User: The target is a DUF4314 domain-containing protein from Desulfonatronospira, or possibly one domain of it.

Target sequence: MRKSIMKAGDSVVVKSGTKDPDLEIDIGGWQGRIVEIDKNQKTFLIEWDSHTLKHMPSEVIEQCEAMNWDWERMYLYQEDIDPADPRDNNEDRENISSHLNNKYSWAGLGEEGKRILNVLEKAKSGDDIDAFVSV

Starting design, a 74-residue minibinder: MTKAERIRRLRQRIAQYNDAIAKLEEALRRGEETGMSEERRREIEEAIASLRRIVRRTERQLFYELYLAPDDNQ

Structure prediction before any mutation:
Amino acid sequence: MRKSIMKAGDSVVVKSGTKDPDLEIDIGGWQGRIVEIDKNQKTFLIEWDSHTLKHMPSEVIEQCEAMNWDWERMYLYQEDIDPADPRDNNEDRENISSHLNNKYSWAGLGEEGKRILNVLEKAKSGDDIDAFVSV
Amino acid sequence: MTKAERIRRLRQRIAQYNDAIAKLEEALRRGEETGMSEERRREIEEAIASLRRIVRRTERQLFYELYLAPDDNQ
Repeated sequence: MRKSIMKAGDSVVVKSGTKDPDLEIDIGGWQGRIVEIDKNQKTFLIEWDSHTLKHMPSEVIEQCEAMNWDWERMYLYQEDIDPADPRDNNEDRENISSHLNNKYSWAGLGEEGKRILNVLEKAKSGDDIDAFVSV
Repeated sequence: MTKAERIRRLRQRIAQYNDAIAKLEEALRRGEETGMSEERRREIEEAIASLRRIVRRTERQLFYELYLAPDDNQ
């Protein structure tokens, strides 16, 4: 059957053998949901699901942050994707997205950003307050 | 990335950085009561100063996008 019309919210998987030309990585098997369709182009903006985000290599996320590229979403042509059953829900995605954004949003600021993140994480965990060690 | 998306990211980052500043300022206030080391205090103050500089730069980028950058629809 020729496919039904794909629409926003539909879950899709990237076909085997597909590579991202900018990152030069294999993205076959990555899965997410359509969040935008270009009416005149045959392109779809795919927002990666929680499973894809959880297994995304840290090097990819760091490179995207440094280049101001969006690692959570990608435009793909219709011929690069197939329909797929959803693997998660919005809450699952939001949880991992929030965690990764908190962890990596500083990477685009280089070493200064990494230092700030470390200082901030210690302050959030209470290490600075020293419930345990020197006062 | 569209102009609208760039503006949204810039606003998100500014909010995130200001929240980080607020958390670090709270940590400094608590440290006065809990005996935070001088070295740790200086480290936090340096992070706040860096964050304030980063916020100003990000606000300039946001201003550019809001008032100077061309529309994407062409």

Where is the site?

Advisor: The binder lays two helices against a mostly helical surface. On the target, this includes hydrophobic Trp106, Leu109, Ile116, Val119 and Leu120, acidic Glu65 and Glu112, and a loop around Asp70. Every structure and outcome here is computed, not measured.

User: The best design so far is our template, beginning with this one. Does changing binder Glu43 to Asn make it bind more tightly?

Advisor: No, predicted binding is weaker, so the template stays. Glu43, in the second helix, rests against target Val119. Asn is shorter and uncharged, and may reach less well, but the variant cannot be placed reliably enough to tell.

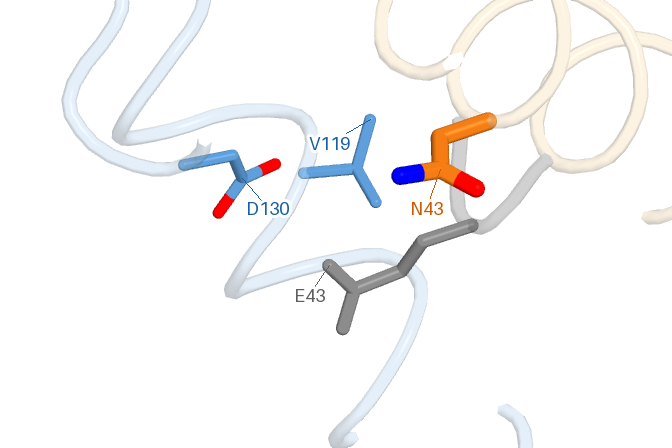
Glu43 to Asn near target Val119 and Asp130, with the old side chain gray, the new one orange and target residues blue. These views use one predicted model apiece and draw its polar contacts as dashes; the text counts only contacts that most of the models share.

User: Does Ser50 to Pro compromise recognition of the target?

Advisor: Yes, predicted recognition suffers, and the change is dropped. Ser50, in the second helix, hydrogen bonds to target Glu112 and touches Ile116. The variant's position is uncertain, but proline has no hydroxyl and disrupts helices, and either could explain the loss.

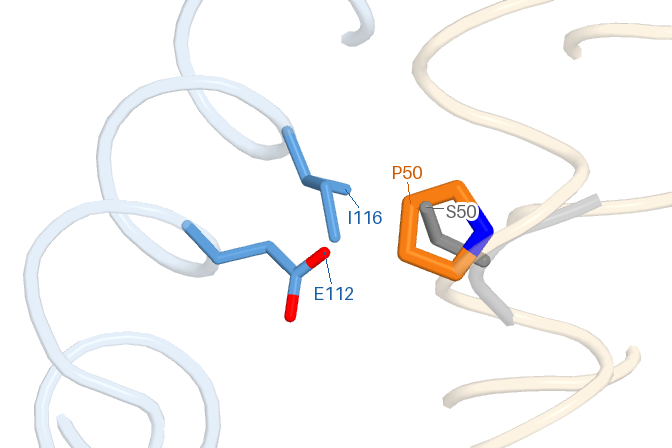
Ser50 to Pro, with target Glu112 and Ile116.

User: Do Arg13 to Tyr and Ala47 to Met together undermine what the template does well?

Advisor: Yes, predicted binding is far weaker, and neither is kept. In the first helix, Arg13 forms a salt bridge with target Glu65 and touches Ser105. In the second, Ala47 sits against target Val119. Tyr removes a charge and Met may crowd a close fit, but no dependable arrangement emerges, and the blame cannot be divided.

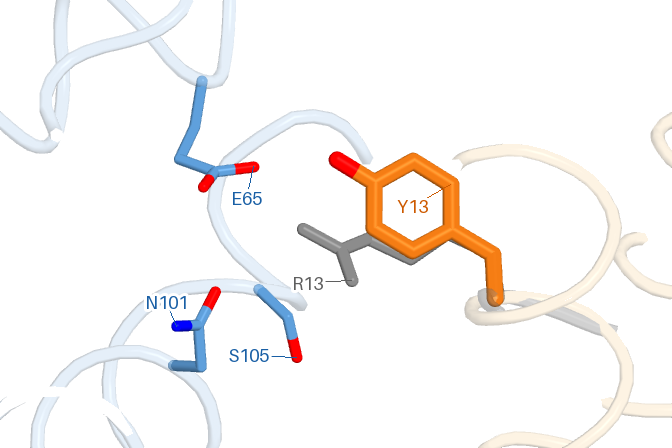
Arg13 to Tyr, with the variant laid onto the earlier design's pose beside target Glu65, Asn101 and Ser105.

User: What does Gln16 to Leu do to affinity?

Advisor: It leaves predicted affinity about the same, so Gln stays. This first-helix position trades a hydrogen bond to target Ser105 for hydrophobic contact with Trp106, while binder Lys23 picks up target Leu120. The gains and the loss may roughly cancel.

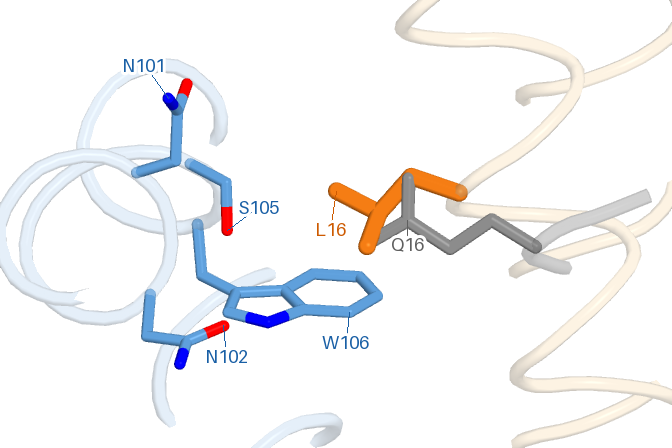
Gln16 to Leu among target Asn101, Asn102, Ser105 and Trp106.

User: Do Glu5 to Lys and Arg13 to His help or hurt?

Advisor: They help in the prediction, and both enter the template. Glu5, early in the first helix, only grazes target Tyr75. Lys5 forms a salt bridge with target Asp22, leans on Trp69 and makes a backbone hydrogen bond with Asp70. His13 holds target Glu65 through a hydrogen bond in place of the salt bridge, and binder Thr2 and Arg8 gain contacts with the target loop. Removing a negative charge near acidic residues may help, but neither change can be credited alone.

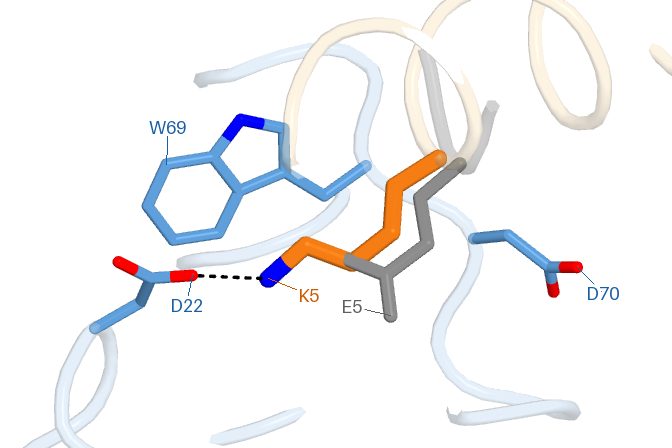
Glu5 to Lys near target Asp22, Trp69 and Asp70, with the old binder laid onto the new pose.

User: With Thr34 to Glu and Leu51 to Ser, does the binder hold more tightly?

Advisor: No, predicted binding is far weaker, and both are discarded. Thr34, ending the first helix, touches target Ile129. Leu51, in the second, lies against target Trp106 and Ile116. A small polar Ser could leave that hydrophobic patch poorly covered, while Glu brings charge to an acidic neighborhood. Either may matter, and the variant has no trustworthy placement.

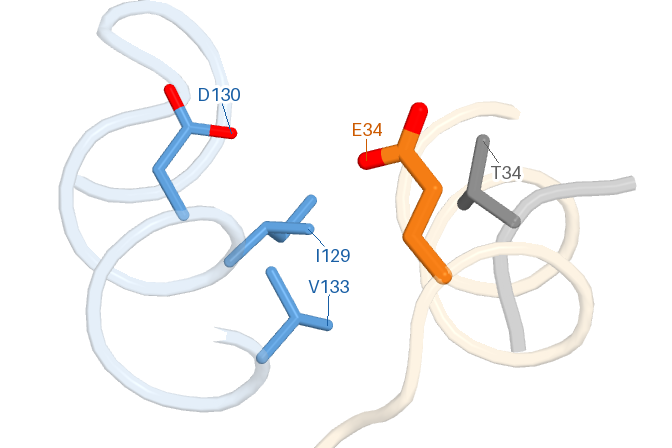
Thr34 to Glu, with target Ile129, Asp130 and Val133.

User: Do Arg9 to Met and Met36 to Pro compromise recognition?

Advisor: Yes, modelled recognition declines, so the template stands. Arg9, in the first helix, makes a salt bridge with target Glu65, hydrogen bonds to Asn101 and lies along Asn68 through Trp71. Met9 retains only Asn68 and Trp69. In the binder's connecting loop, Pro36 gives up Met36's contact with target Asp128, and Thr34 also leaves target Ile129. Both ends of the interface lose something, so either change could be responsible.

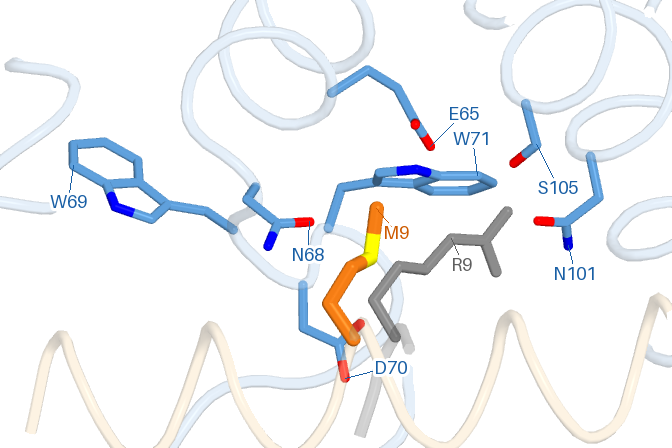
Arg9 to Met, with target Glu65, Asn68, Trp69, Asp70, Trp71 and Asn101.

User: Do Tyr17 to Gln and Arg40 to Met undermine the template?

Advisor: No, the pair is predicted to keep pace, though it is not adopted. In the first helix, Gln17 keeps Tyr17's contact with target Trp106 but loses Leu109. In the second, Arg40 pairs with target Asp128 while sitting near the like charge of Lys122. Met40 gives up both the attraction and the repulsion, resting against target Lys122 and Ala123. Binder Glu43 shifts from target Val119 to a salt bridge with Lys122. These trades may balance.

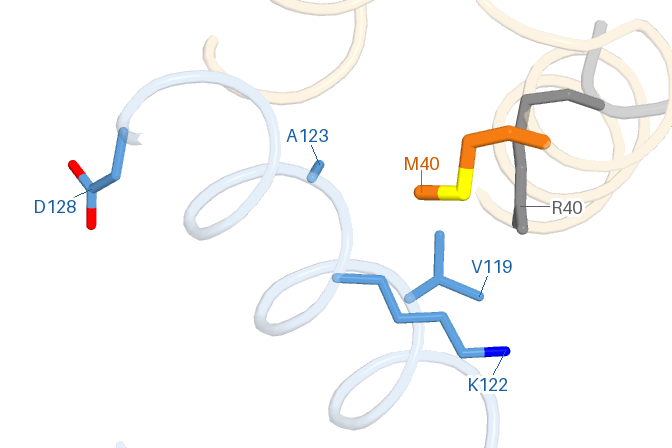
Arg40 to Met among target Val119, Lys122, Ala123 and Asp128.

User: What does Arg40 to Asp do to affinity?

Advisor: It reduces predicted affinity, so Arg stays. Asp40 makes no lasting contact, and binder Leu24, Thr34 and Met36 lose their contacts with target Val119, Ile129 and Asp128, respectively. Glu43 again pairs with target Lys122, to no net benefit. Since Met is tolerated in the previous round, the trouble may be Asp's short reach or its negative charge near target Asp128.

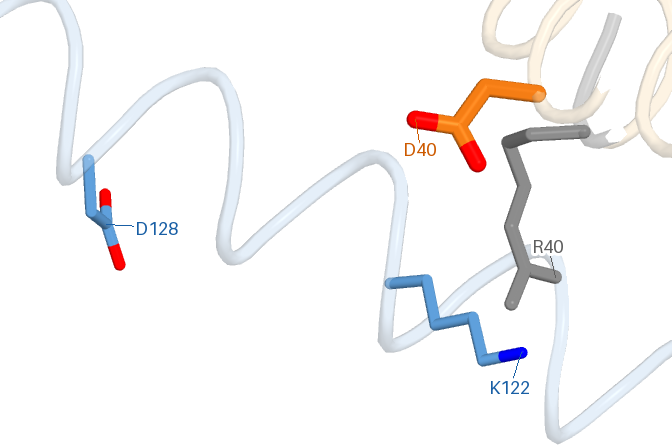
Arg40 to Asp, with target Lys122 and Asp128.

User: Does Leu10 to Ile help or hurt?

Advisor: It hurts predicted binding and is left out. Both side chains touch target Asn68 from the first helix. Elsewhere, new polar contacts form with target Asp20 and Lys122, while those with Glu72 and Ile129 vanish. The contacts give no clear explanation, though Ile, branching next to the backbone, generally suits helices less than Leu.

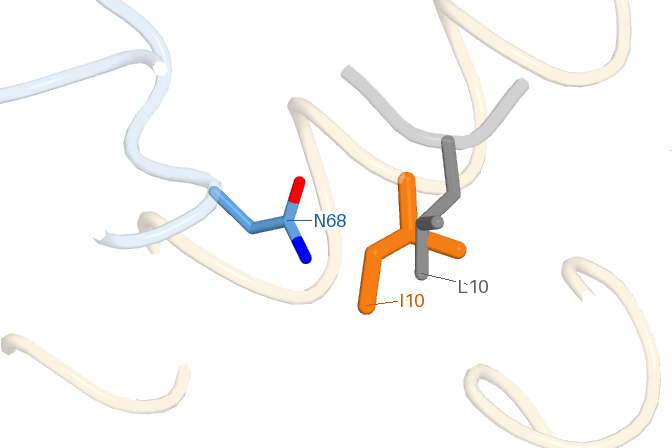
Leu10 to Ile beside target Asn68.

User: Does the Arg8 to Met variant bind more tightly?

Advisor: No, predicted binding is essentially unchanged, and Arg remains. From the first helix, Arg8 forms a salt bridge with target Asp70 but sits near positive Arg73. Met8 nestles among target Leu45, Asp70, Arg73 and Tyr75, while binder His13 loses its hydrogen bond to target Glu65. Broader packing and less repulsion may just offset the lost polar contacts.

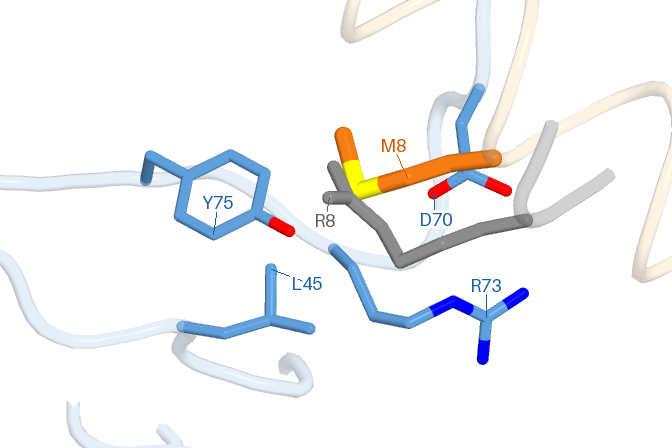
Arg8 to Met among target Leu45, Asp70, Arg73 and Tyr75.

User: Does Arg9 to Met on its own compromise recognition?

Advisor: Yes, predicted recognition is poorer, and Arg is retained. Met9 still touches target Glu65, Asn68, Trp69 and Asp70, but loses Trp71, the salt bridge to Glu65 and the hydrogen bond to Asn101. This suggests that length is not enough here, and that Arg's charged, hydrogen-bonding tip matters.

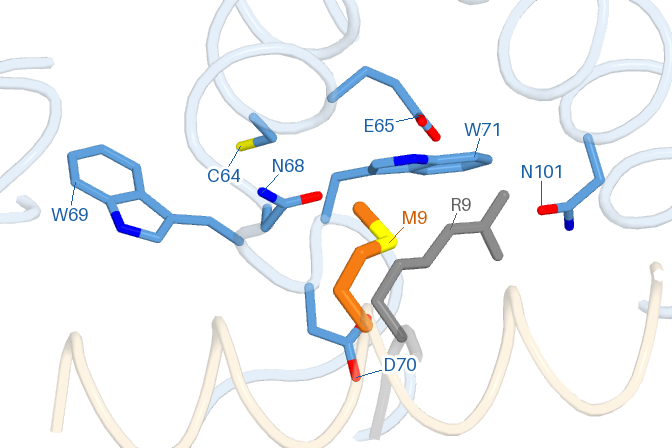
Arg9 to Met alone, with target Glu65, Asn68, Trp69, Asp70, Trp71 and Asn101.

User: Does Gln16 to Phe undermine what the template does well?

Advisor: No, it builds on it, with far stronger predicted binding, and joins the template. Gln16 hydrogen bonds to target Ser105 and touches Trp106. Phe16 spreads across target Asn101, Asn102, Ser105 and Trp106, while binder Arg9 and His13 take up hydrogen bonds to Ser105. Since Leu brings no gain on the earlier template, the broad aromatic ring probably matters more than hydrophobicity alone.

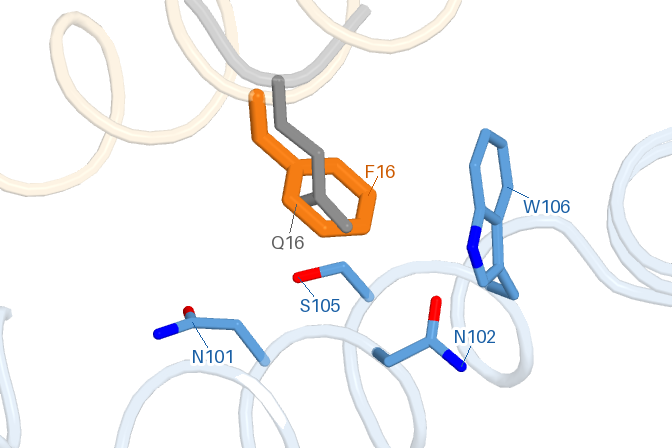
Gln16 to Phe among target Asn101, Asn102, Ser105 and Trp106.

User: What does Lys5 to Gly do to affinity?

Advisor: It raises predicted affinity, and Gly is carried forward. Lys5's links to target Asp22, Trp69 and Asp70 give way to faint contact with Asn68 and Asp70. Binder Met1 now settles against target Asp22 and Leu23, making a backbone hydrogen bond with Asp22. Gly may give the start of the chain room or flexibility to fit, and the Lys5 salt bridge appears dispensable.

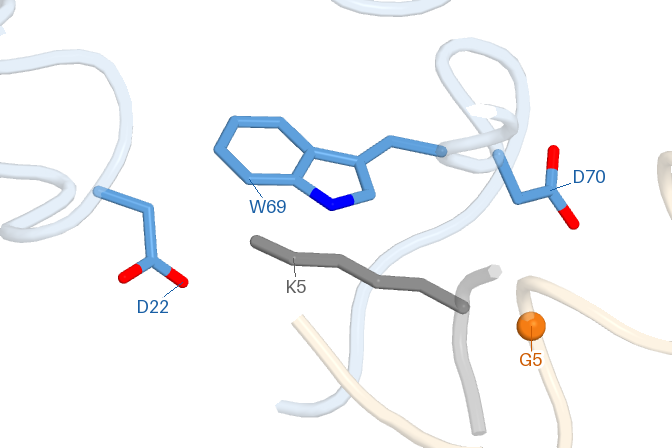
Lys5 to Gly, with target Asp22, Trp69 and Asp70.

User: Does Thr2 to Val help or hurt?

Advisor: Neither, in the prediction, so Thr stays. Thr2, in the binder's opening loop, touches target Tyr75, whereas Val2 finds no consistent partner. Binder Met1 loses its hydrogen bond to target Asp22 and Arg9 its salt bridge with Glu72, but Arg9 and Tyr17 gain hydrogen bonds with target Ser105. The rearrangement seems to even out.

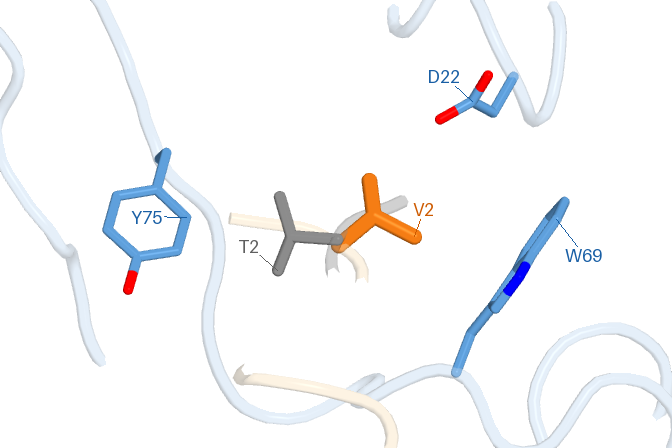
Thr2 to Val near target Asp22, Trp69 and Tyr75.

User: Do Arg9 to Pro and Leu10 to His give tighter binding?

Advisor: No, predicted binding is far weaker, and both are rejected. Pro9 still touches target Asn68, Trp69 and Asp70, but lacks Arg9's salt bridges with Glu65 and Glu72 and its hydrogen bond to Asn101. His10 only brushes target Asn68, where Leu10 rests. The binder shifts, and Met1 leaves target Asp22 and Leu23. Proline may also distort the helix, though the two changes cannot be separated.

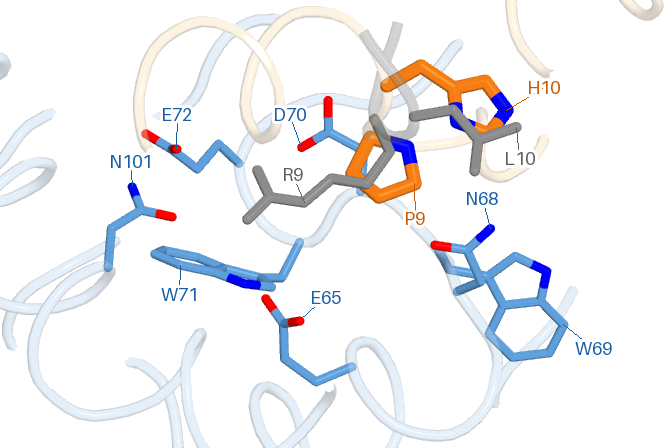
Arg9 to Pro and Leu10 to His, with target Glu65, Asn68, Trp69, Asp70, Glu72 and Asn101.

User: Which design is best overall, and what does this target want?

Advisor: The best carries Glu5 to Gly, Arg13 to His and Gln16 to Phe. Its interface is modelled with confidence, and its predicted binding is far stronger than the starting design's.

Final sequence: MTKAGRIRRLRQHIAFYNDAIAKLEEALRRGEETGMSEERRREIEEAIASLRRIVRRTERQLFYELYLAPDDNQ

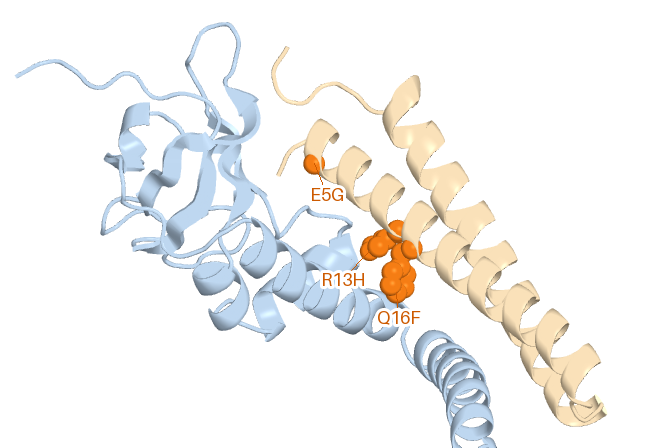
The whole final complex, with the target pale blue, the binder pale orange and side chains that differ from the start as orange spheres.

The predictions favor an aromatic ring at binder position 16, against target Trp106, and Arg at 9, reaching target Glu65, Glu72 and Asn101. They prefer Gly to Lys at 5 and Leu to Ile at 10, and accept His at 13 as a partner for target Glu65.

The favored design covers the target's hydrophobic stretch from Trp106 to Leu120 with binder Tyr17, Ala20, Leu24, Ala47, Leu51 and Ile54, though none is changed alone. Beside it, binder Ser50 and Arg53 meet target Glu112, and Glu43 rests on target Val119. Positions 2, 8 and 17 appear more forgiving, as does 40 with a long side chain.

The predictions argue against losing Arg9, placing proline in the helices, and shortening position 40 to Asp or 43 to Asn. Less certainly, since the evidence comes from paired changes, they discourage bulk at 47 and a small polar residue at 51.